The target is an LRAT domain-containing protein from Trichomonas vaginalis, or possibly one domain of it. The site combines exposed loops with helical surfaces, and a 75-residue minibinder meets it with a sheet and a helix.

Target sequence: MTKITGSCSNSFLRLMVTPDVYHAEILTCVPVRRPLDVPSALPKLGKVLSHSGCVCKTTKGYVLIEYMSANQVFVSKVYNFMNGMKEFDFKKYHFKLDIVEPQVPNTKVTVKEFTEKMIEFTKDKQFDTFSHNCHHARYDTMRFYGMQSDNPDAGKYNLFYQGFVDYFKKEYRI

Starting binder sequence: MLEIEIKDPDGKVGLSIRVRKEGGRYYLHIVDDDDDEFELSTSSKTAMRLMIRIIILDFLTQNPDKKWKIFIRRR

The two are predicted to dock like this:
Amino acid sequence: MTKITGSCSNSFLRLMVTPDVYHAEILTCVPVRRPLDVPSALPKLGKVLSHSGCVCKTTKGYVLIEYMSANQVFVSKVYNFMNGMKEFDFKKYHFKLDIVEPQVPNTKVTVKEFTEKMIEFTKDKQFDTFSHNCHHARYDTMRFYGMQSDNPDAGKYNLFYQGFVDYFKKEYRI
Amino acid sequence: MLEIEIKDPDGKVGLSIRVRKEGGRYYLHIVDDDDDEFELSTSSKTAMRLMIRIIILDFLTQNPDKKWKIFIRRR
């Protein structure tokens, strides 16, 4: 049995926005992706494992909502974001995805409600690099609100399948 | 449990992979020569074994200037 060690005493949320932003209505949501921070000796690994989350345009500006390996959902403010897969002020979030258009939730939802749904999808499972991670949290939560994003269990994101092997061979010309 | 070290001809460790199994899950702890650390976890033995091969391959192909040797130790 895997031991869970939380940095925030029994907390599943790291809230880094003001209450007015947290309670703001989400107008659009777009998935975003970055390479993982991996040892520099392994420059391709972070592209394969990557990290993803949700950038949401709200009535009070843009926020980033993302599930992290400490089993917490982070909510932070995003400055100077442009629609689509353009880089935003967190320059590390510029990694390409197949589905990149801003999407409208199928129901009225606040940052708080979206975040609580993501926590609901993540709090009772162990973080797993392949089967339960940031990509699953992003995908499941967006899908719950009728929005599409790259499926982590399909194609190039599934490290067990031929798609990953083919991707790795292309990157290393093997 | 399982330790893998990739060493240069002078015996300096360029990459270390430690694998422990705890509660039905595998934890791979990866450390380079700058002490940058990374950990991944999975319940899948197949995923764990595949990742070890991939990490070694990534290291060897991206650091070709030395004749690396791989040392494996079990505890």
């Amino acid at each position: 049995m895997t031991k869970i060690t939380g940095s925030c005493s029994n907390s599943f949320l790291r809230l880094m926005v003001t209450p007015d932003v947290y309670h703001a209505e989400i107008l659009t949501c777009v998935p975003v992706r970055r390479p993982l921070d991996v040892p520099s000796a392994l420059p391709k690994l972070g592209k394969v494992l990557s990290h993803s989350g949700c950038v949401c345009k709200t009535t009070k500006g843009y926020v980033l909502i993302e599930y992290m390996s400490a089993n917490q959902v982070f909510v932070s403010k995003v400055y100077n974001f442009m629609n689509g897969m353009k880089e935003f002020d967190f320059k590390k979030y510029h990694f390409k995805l197949d589905i990149v258009e801003p999407q409208v939730p199928n129901t009225k939802v606040t940052v708080k409600e979206f975040t609580e749904k993501m926590i609901e999808f993540t709090k009772d499972k162990q973080f797993d690099t392949f089967s339960h991670n940031c990509h699953h949290a992003r995908y499941d939560t967006m899908r719950f609100y009728g929005m599409q994003s790259d499926n982590p269990d399909a194609g190039k994101y599934n490290l067990f399948y031929q798609g990953f092997v083919d991707y790795f061979k292309k990157e290393y010309r093997i | 449990m399982l330790e893998i070290e990739i060493k240069d001809p002078d015996g300096k460790v360029g990459l270390s992979i430690r694998v422990r199994k705890e509660g039905g899950r595998y934890y791979l702890h990866i450390v380079d020569d700058d002490d940058d650390e990374f950990e991944l976890s999975t319940s899948s033995k197949t995923a764990m074994r595949l990742m070890i091969r991939i990490i070694i391959l990534d290291f060897l192909t991206q650091n070709p200037d030395k004749k690396w040797k791989i040392f494996i130790r079990r505890r």

All structures and outcomes here are computed, so each change in binding is a prediction, not a measurement. Every design is compared with the parent, the best design so far. Mutated residues always belong to the binder, and their contact partners to the target.

What does M51Y + D58A + F59I do to the starting binder? All three lie in the helix: M51 packs on target F130, F59 on A41, and D58 touches L42 and K44 while hydrogen bonding to the L45 backbone.

Prediction: The design ranks far lower, with no reliable binding pose. Alanine cannot make the aspartate's hydrogen bond, a plausible cost, though the other mutations may contribute.

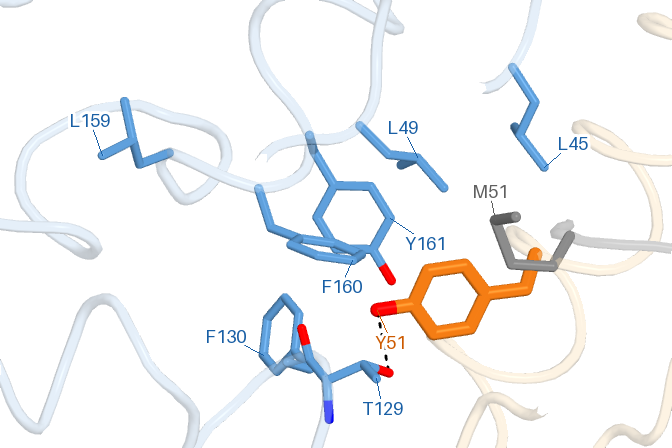
M51Y near target L45, T129 and F130, with the old side chain gray, the new one orange and target residues blue. These views use one predicted model apiece and draw its polar contacts as dashes; the text counts only contacts that most of the models share.

How does L15V + I54N + F59M fare? L15, in the second strand, touches target L42. In the helix, I54 rests on F164 and F168, and F59 on A41.

Prediction: The modelled interaction gets weaker, and the binder's placement is uncertain. Polar asparagine is probably a poor partner for two aromatic rings.

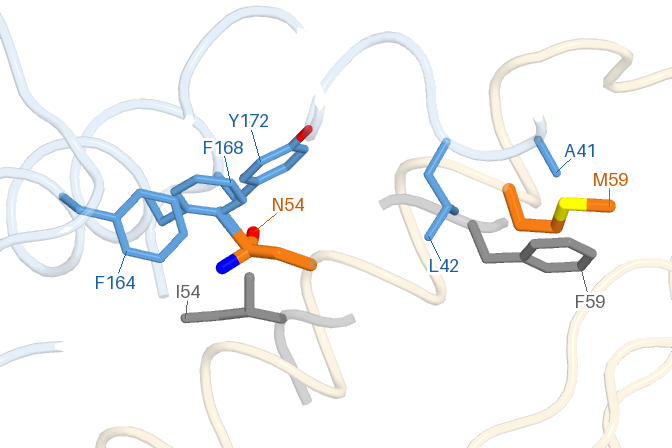
I54N and F59M near target A41, L42, F164 and F168.

What follows from L15Y + R25K + D32N? L15 touches target L42. In the third strand, R25 packs on Q126, forms a salt bridge with D128 and hydrogen bonds to the F127 backbone, while D32 touches P39 and bonds to the S40 backbone.

Prediction: This set is expected to hurt badly. No dependable pose emerges, leaving the cause open.

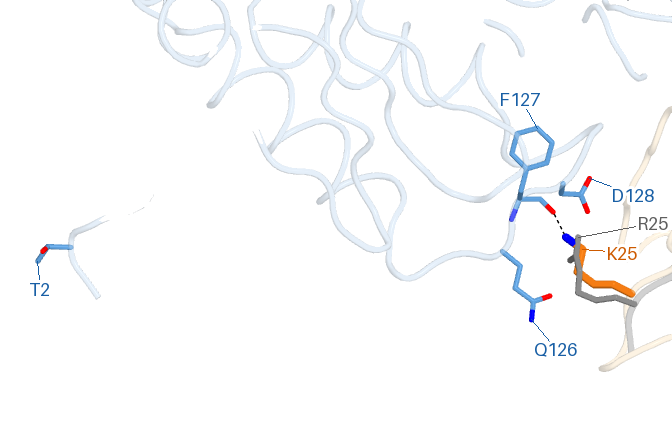
R25K beside target Q126, F127 and D128.

And L15Y + D32Q + F38R? L15 meets target L42, and D32 meets P39 and S40. F38, in the fourth strand, lies against L36, V38, P39 and L49.

Prediction: It ranks lower, without a trustworthy pose. Arginine brings charge to a nonpolar patch, which may be unfavorable.

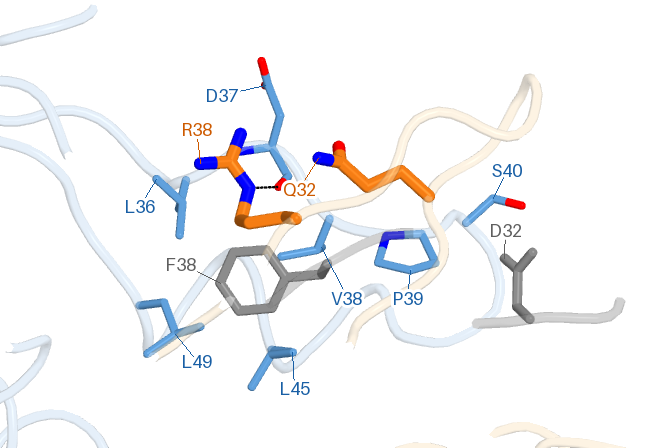
F38R and D32Q near target L36, V38, P39, S40 and L49.

Where does E22Y + F59V + Q62L land? E22, in the second strand, has no lasting target contact. The helix residues F59 and Q62 pack on target A41 and P43, respectively.

Prediction: The mutations are predicted to destabilize the complex. Y22 makes no steady contact, L62 touches A41 and P43, and V59 only grazes A41 and L42. Binder N63 loses its hydrogen bond to the A41 backbone, suggesting that the helix end sits less snugly.

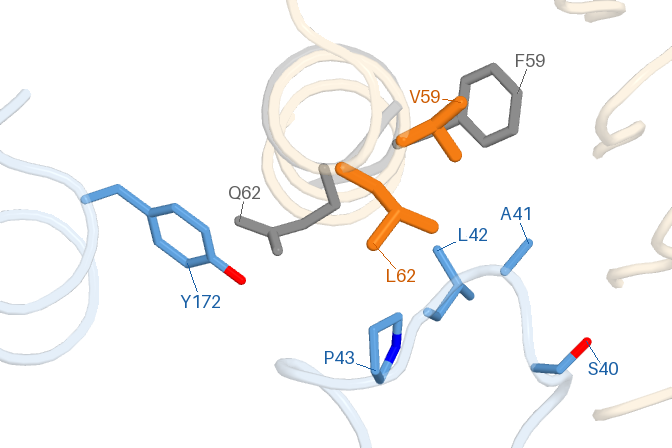
Q62L and F59V near target A41, L42 and P43.

What about R25L + D32I + F59I? R25 engages target Q126, F127 and D128, D32 engages P39 and S40, and F59 covers A41.

Prediction: The design ranks below the parent and has no well-defined pose. Two hydrogen-bonding side chains and an aromatic ring go at once, so the cost cannot be assigned.

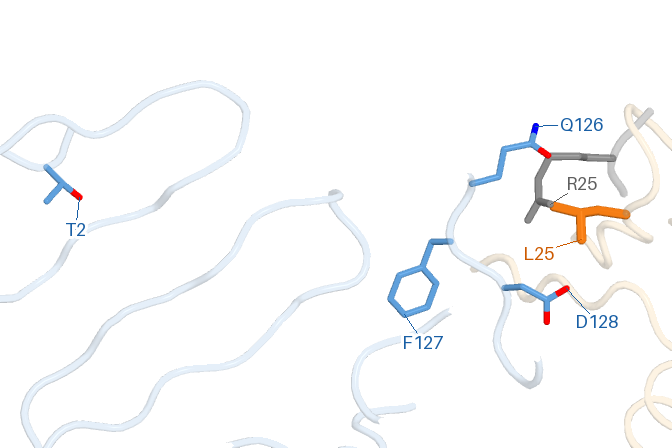
R25L beside target Q126, F127 and D128.

What is the effect of G24I + F59M + T61W? G24 sits in a loop without steady target contact. In the helix, F59 packs on target A41 and T61 brushes Y172.

Prediction: The modelled interaction weakens. I24 finds no partner and W61 packs on Y172, but M59 only skims A41 and L42, and binder N63 loses its bond to A41. The new packing apparently does not offset these losses.

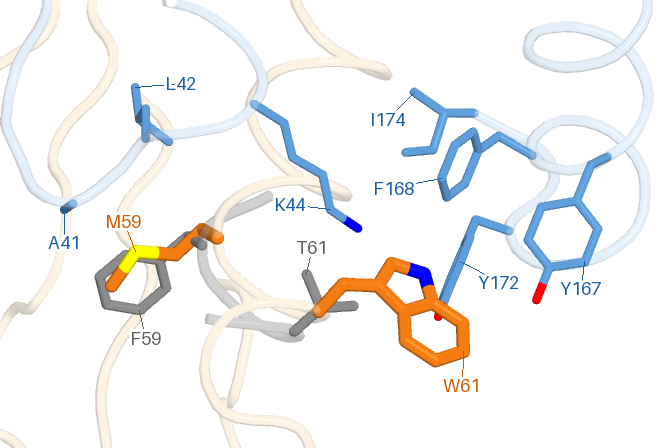
T61W and F59M near target A41, L42 and Y172.

How does G23L + T46L + I54W compare? Neither loop residue G23 nor helix residue T46 touches the target consistently, while I54 packs on target F164 and F168.

Prediction: It ranks lower. The leucines gain no steady contacts, whereas W54 reaches K44, L45, V48, F168 and Y172. Binder N63 again loses its bond to A41, so the bulky ring may shift the helix. More contacts need not mean a better fit.

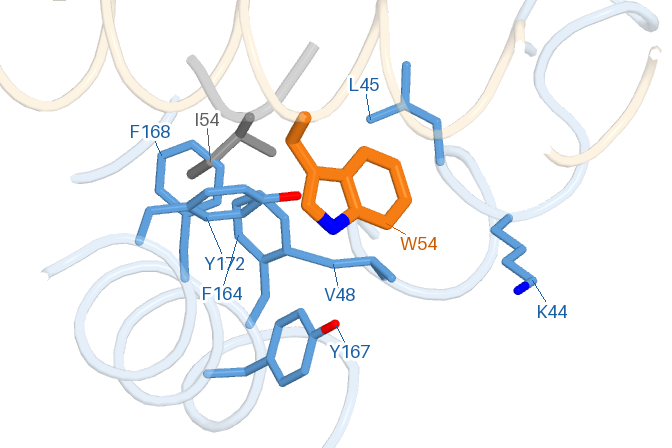
I54W among target K44, L45, V48, F168 and Y172.

What happens with D36F + F59L + Q62L? D36, in the fourth strand, touches target P39, while F59 touches A41 and Q62 touches P43.

Prediction: The combination is expected to hurt. F36 spreads over D37, V38 and P39, and L62 touches A41 and P43, but L59 makes only glancing contact and binder N63's hydrogen bond disappears. Like valine and methionine, leucine seems not to replace the ring at 59.

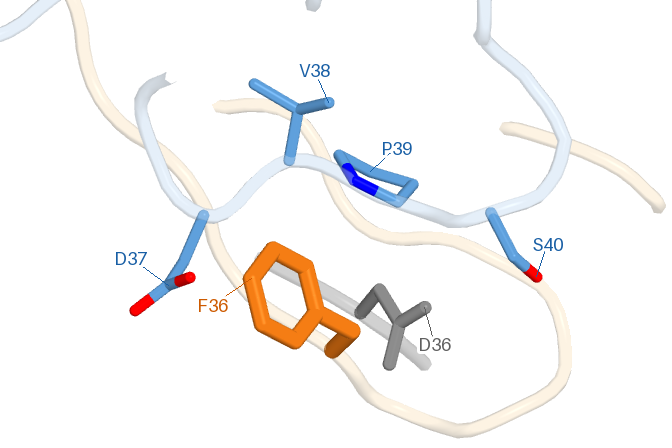
D36F beside target D37, V38 and P39.

What comes of R25K + S41Q + I55V? R25 contacts target Q126, F127 and D128. S41, in the fourth strand, hydrogen bonds to the F127 backbone and pairs its own backbone with T129. I55, in the helix, packs on L42 and L45.

Prediction: The modelled interaction gets stronger, and this design becomes the parent, carrying all three mutations forward. K25 keeps Q126 and F127 but loses the D128 salt bridge, and V55 keeps only L42. Q41 preserves the T129 pairing and bonds to the S69 backbone instead of F127. Glutamine's longer reach may help, though no mutation is tested alone.

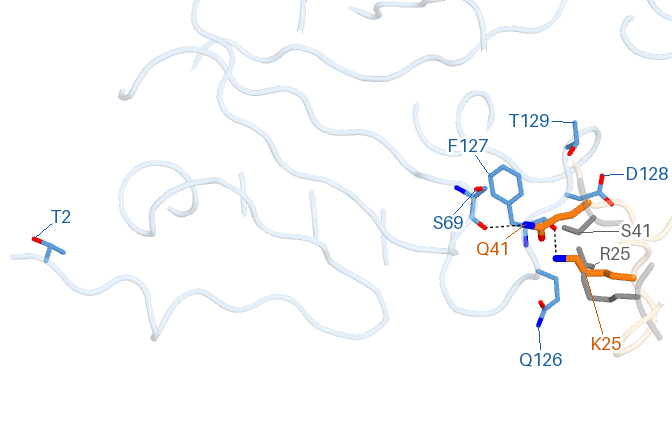
S41Q and R25K near target S69, Q126, F127, D128 and T129.

How does this parent respond to K25L + D32F + I54A? K25 touches target Q126 and bonds to the F127 backbone, D32 packs on P39, and I54 on F168.

Prediction: The design ranks far lower. L25 keeps only Q126, F32 touches P39, A41 and L42, and A54 still meets F168. Binder G23 gains a bond to Q126 and binder Q41 engages F127, but binder F59 leaves A41. That loss and the small alanine may loosen the helix, although the contacts do not clearly explain so large a drop.

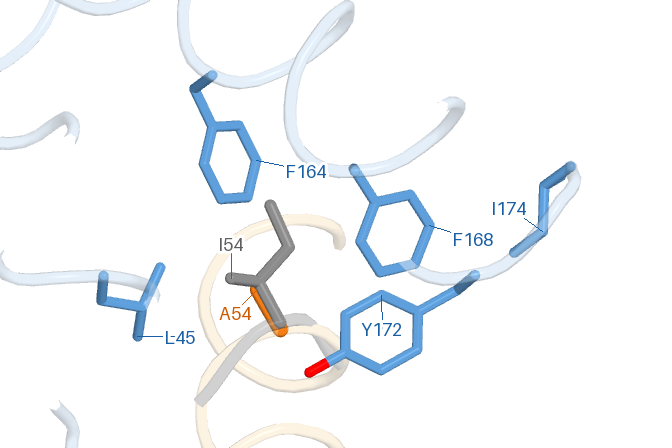
I54A near target L45, F164 and F168.

What does L15F + D36G + Q41I bring? L15 packs on target L42 and D36 on P39, while Q41 hydrogen bonds to S69 and T129.

Prediction: The complex is predicted to be greatly destabilized, and no credible pose is found. Isoleucine cannot form a side-chain hydrogen bond, and glycine may make the strand too flexible.

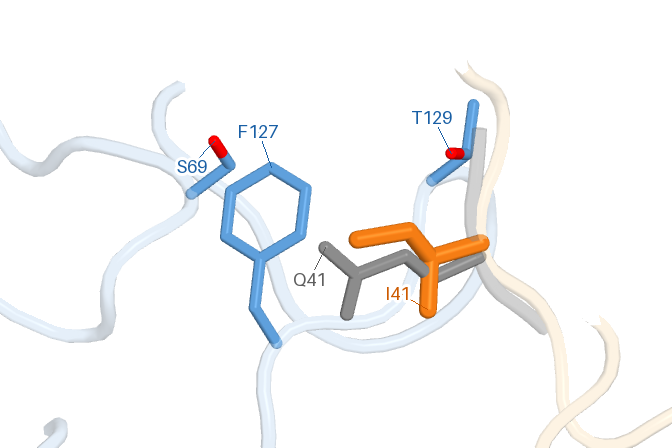
Q41I near target S69, F127 and T129.

What about L40Y + A47R + Q62Y? L40, in the fourth strand, packs on target T129. In the helix, A47 sits against F130 and Y161, and Q62 against P43.

Prediction: It falls far down the ranking, with its placement unresolved. All three side chains grow, and arginine in particular may not fit where alanine meets two rings.

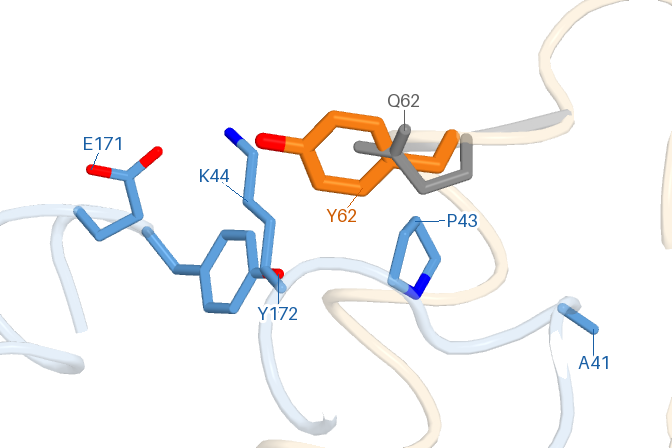
Q62Y, laid onto the parent's pose, near target A41, P43 and K44.

How does M51F + I54M + V55Y turn out? On the helix face, M51 touches target L45, F130 and F164, I54 touches F168, and V55 touches L42.

Prediction: The modelled interaction gets much weaker and lacks a reliable pose. Two added rings may overcrowd this nonpolar face.

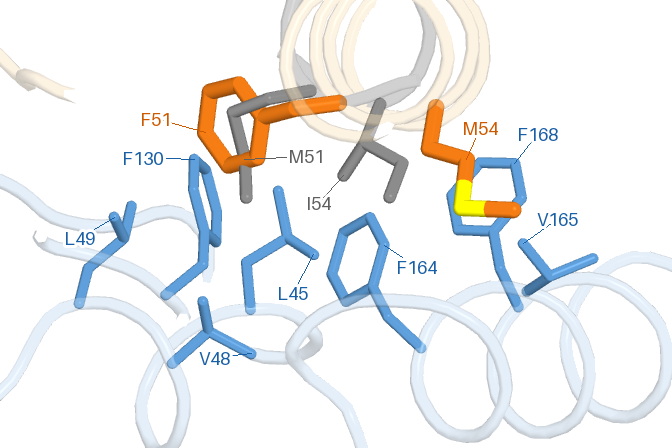
M51F and I54M near target L45, F130, F164 and F168.

What follows from E37Q + L40K + I54R? E37, in the fourth strand, lightly touches target D37 and P39. L40 packs on T129, and I54 on F168.

Prediction: This is expected to hurt substantially, and the binder finds no settled position. Two nonpolar contact residues become charged, and burying those charges is probably costly.

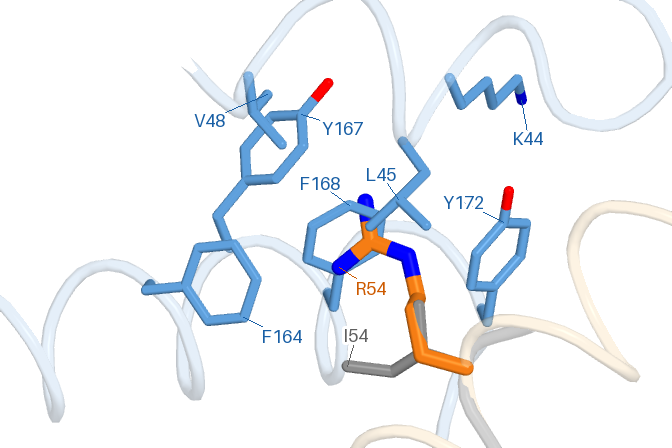
I54R, laid onto the parent's pose, near target L45, F164 and F168.

Where does K25M + F38L + L50F land? K25 contacts target Q126 and the F127 backbone, F38 covers L36, V38, P39 and L49, and helix residue L50 touches V165.

Prediction: The mutations are predicted to stabilize the complex, and all three pass into the new parent. M25 keeps only Q126, L38 keeps V38 and P39, and F50 packs on V165. Binder Q41 now packs on F127 and bonds to its backbone, perhaps replacing the lysine's lost bond. The larger ring at 50 may also help, but the contributions cannot be separated.

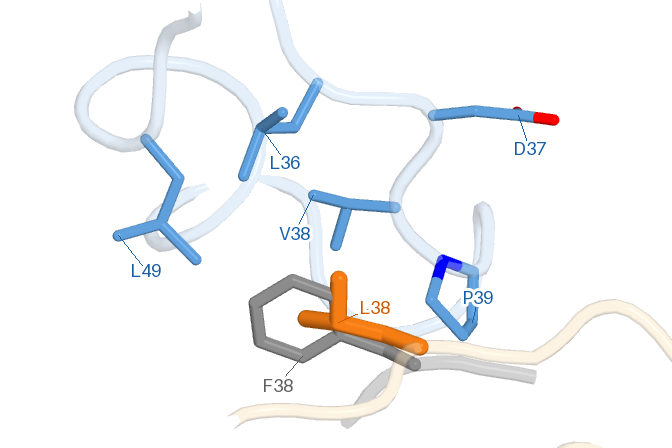
F38L near target L36, V38, P39 and L49.

What does M25F + L40K + A47L do to this parent? M25 packs on target Q126, L40 on T129, and A47 on F130.

Prediction: The design ranks much lower, with no dependable pose. Lysine at 40 and enlargement at 47 each recur from earlier losing designs, hinting that these spots tolerate charge and bulk poorly, respectively.

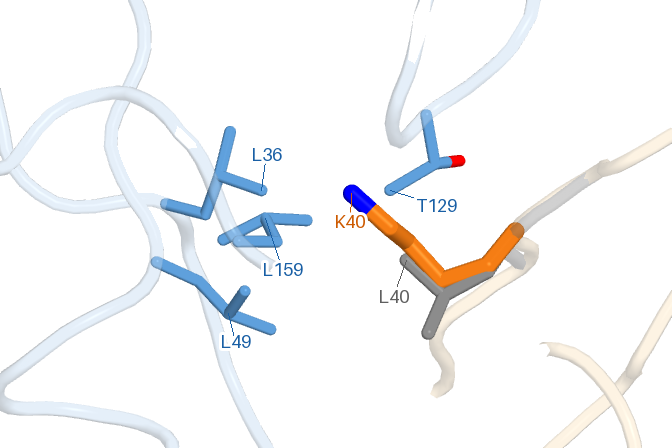
L40K, laid onto the parent's pose, near target L49, T129 and L159.

How does Y27H + L38R + A47L fare? Y27, in the third strand, grazes target Q126. L38 packs on V38 and P39, and A47 on F130.

Prediction: The modelled interaction weakens sharply. H27 has no steady contact, R38 trades its partners for L36 and a bond to the D37 backbone, and L47 touches F130 and Y161. Binder M25 gains contact with D128 and D32 bonds to S40, but N63 loses its bond to A41. Charge at 38 and bulk at 47 may displace the binder.

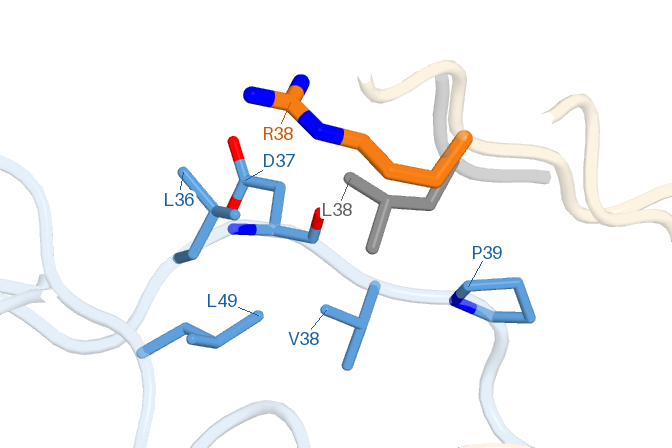
L38R near target L36, D37, V38 and P39.

The best design overall is the one made by K25M + F38L + L50F. It differs from the start by R25M + F38L + S41Q + L50F + I55V, ranks far higher, and has a confidently predicted interface.

Final binder sequence: MLEIEIKDPDGKVGLSIRVRKEGGMYYLHIVDDDDDELELQTSSKTAMRFMIRIVILDFLTQNPDKKWKIFIRRR

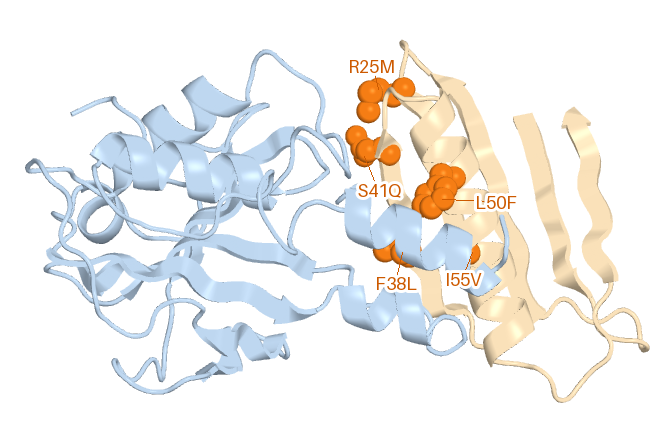
The final complex, with the target pale blue, the binder pale orange and side chains that differ from the start as orange spheres.

The predictions favor a binder that pairs a strand with the target loop from F127 to F130. Binder Q41 supplies backbone pairing and a polar side chain there, T42 and S43 bond to D128, and nonpolar L40 rests on T129. Uncharged methionine suffices at binder position 25, without a salt bridge. Leucines at binder positions 15 and 38 suit target L42 and the V38 and P39 patch.

On the binder helix, they favor a closely fitted nonpolar face: small A47 and flexible M51 against target F130, F50 against V165, I54 against F168, compact V55 against L42, and aromatic F59 against A41. Polar D58 and N63 anchor the target backbone at K44, L45 and A41.

They disfavor charge at binder positions 38, 40 and 54, extra bulk at 47, 51 and 55, replacing L15, D32, I54 or F59, and losing the N63 hydrogen bond. Because mutations always come in groups, these position-by-position preferences remain inferences.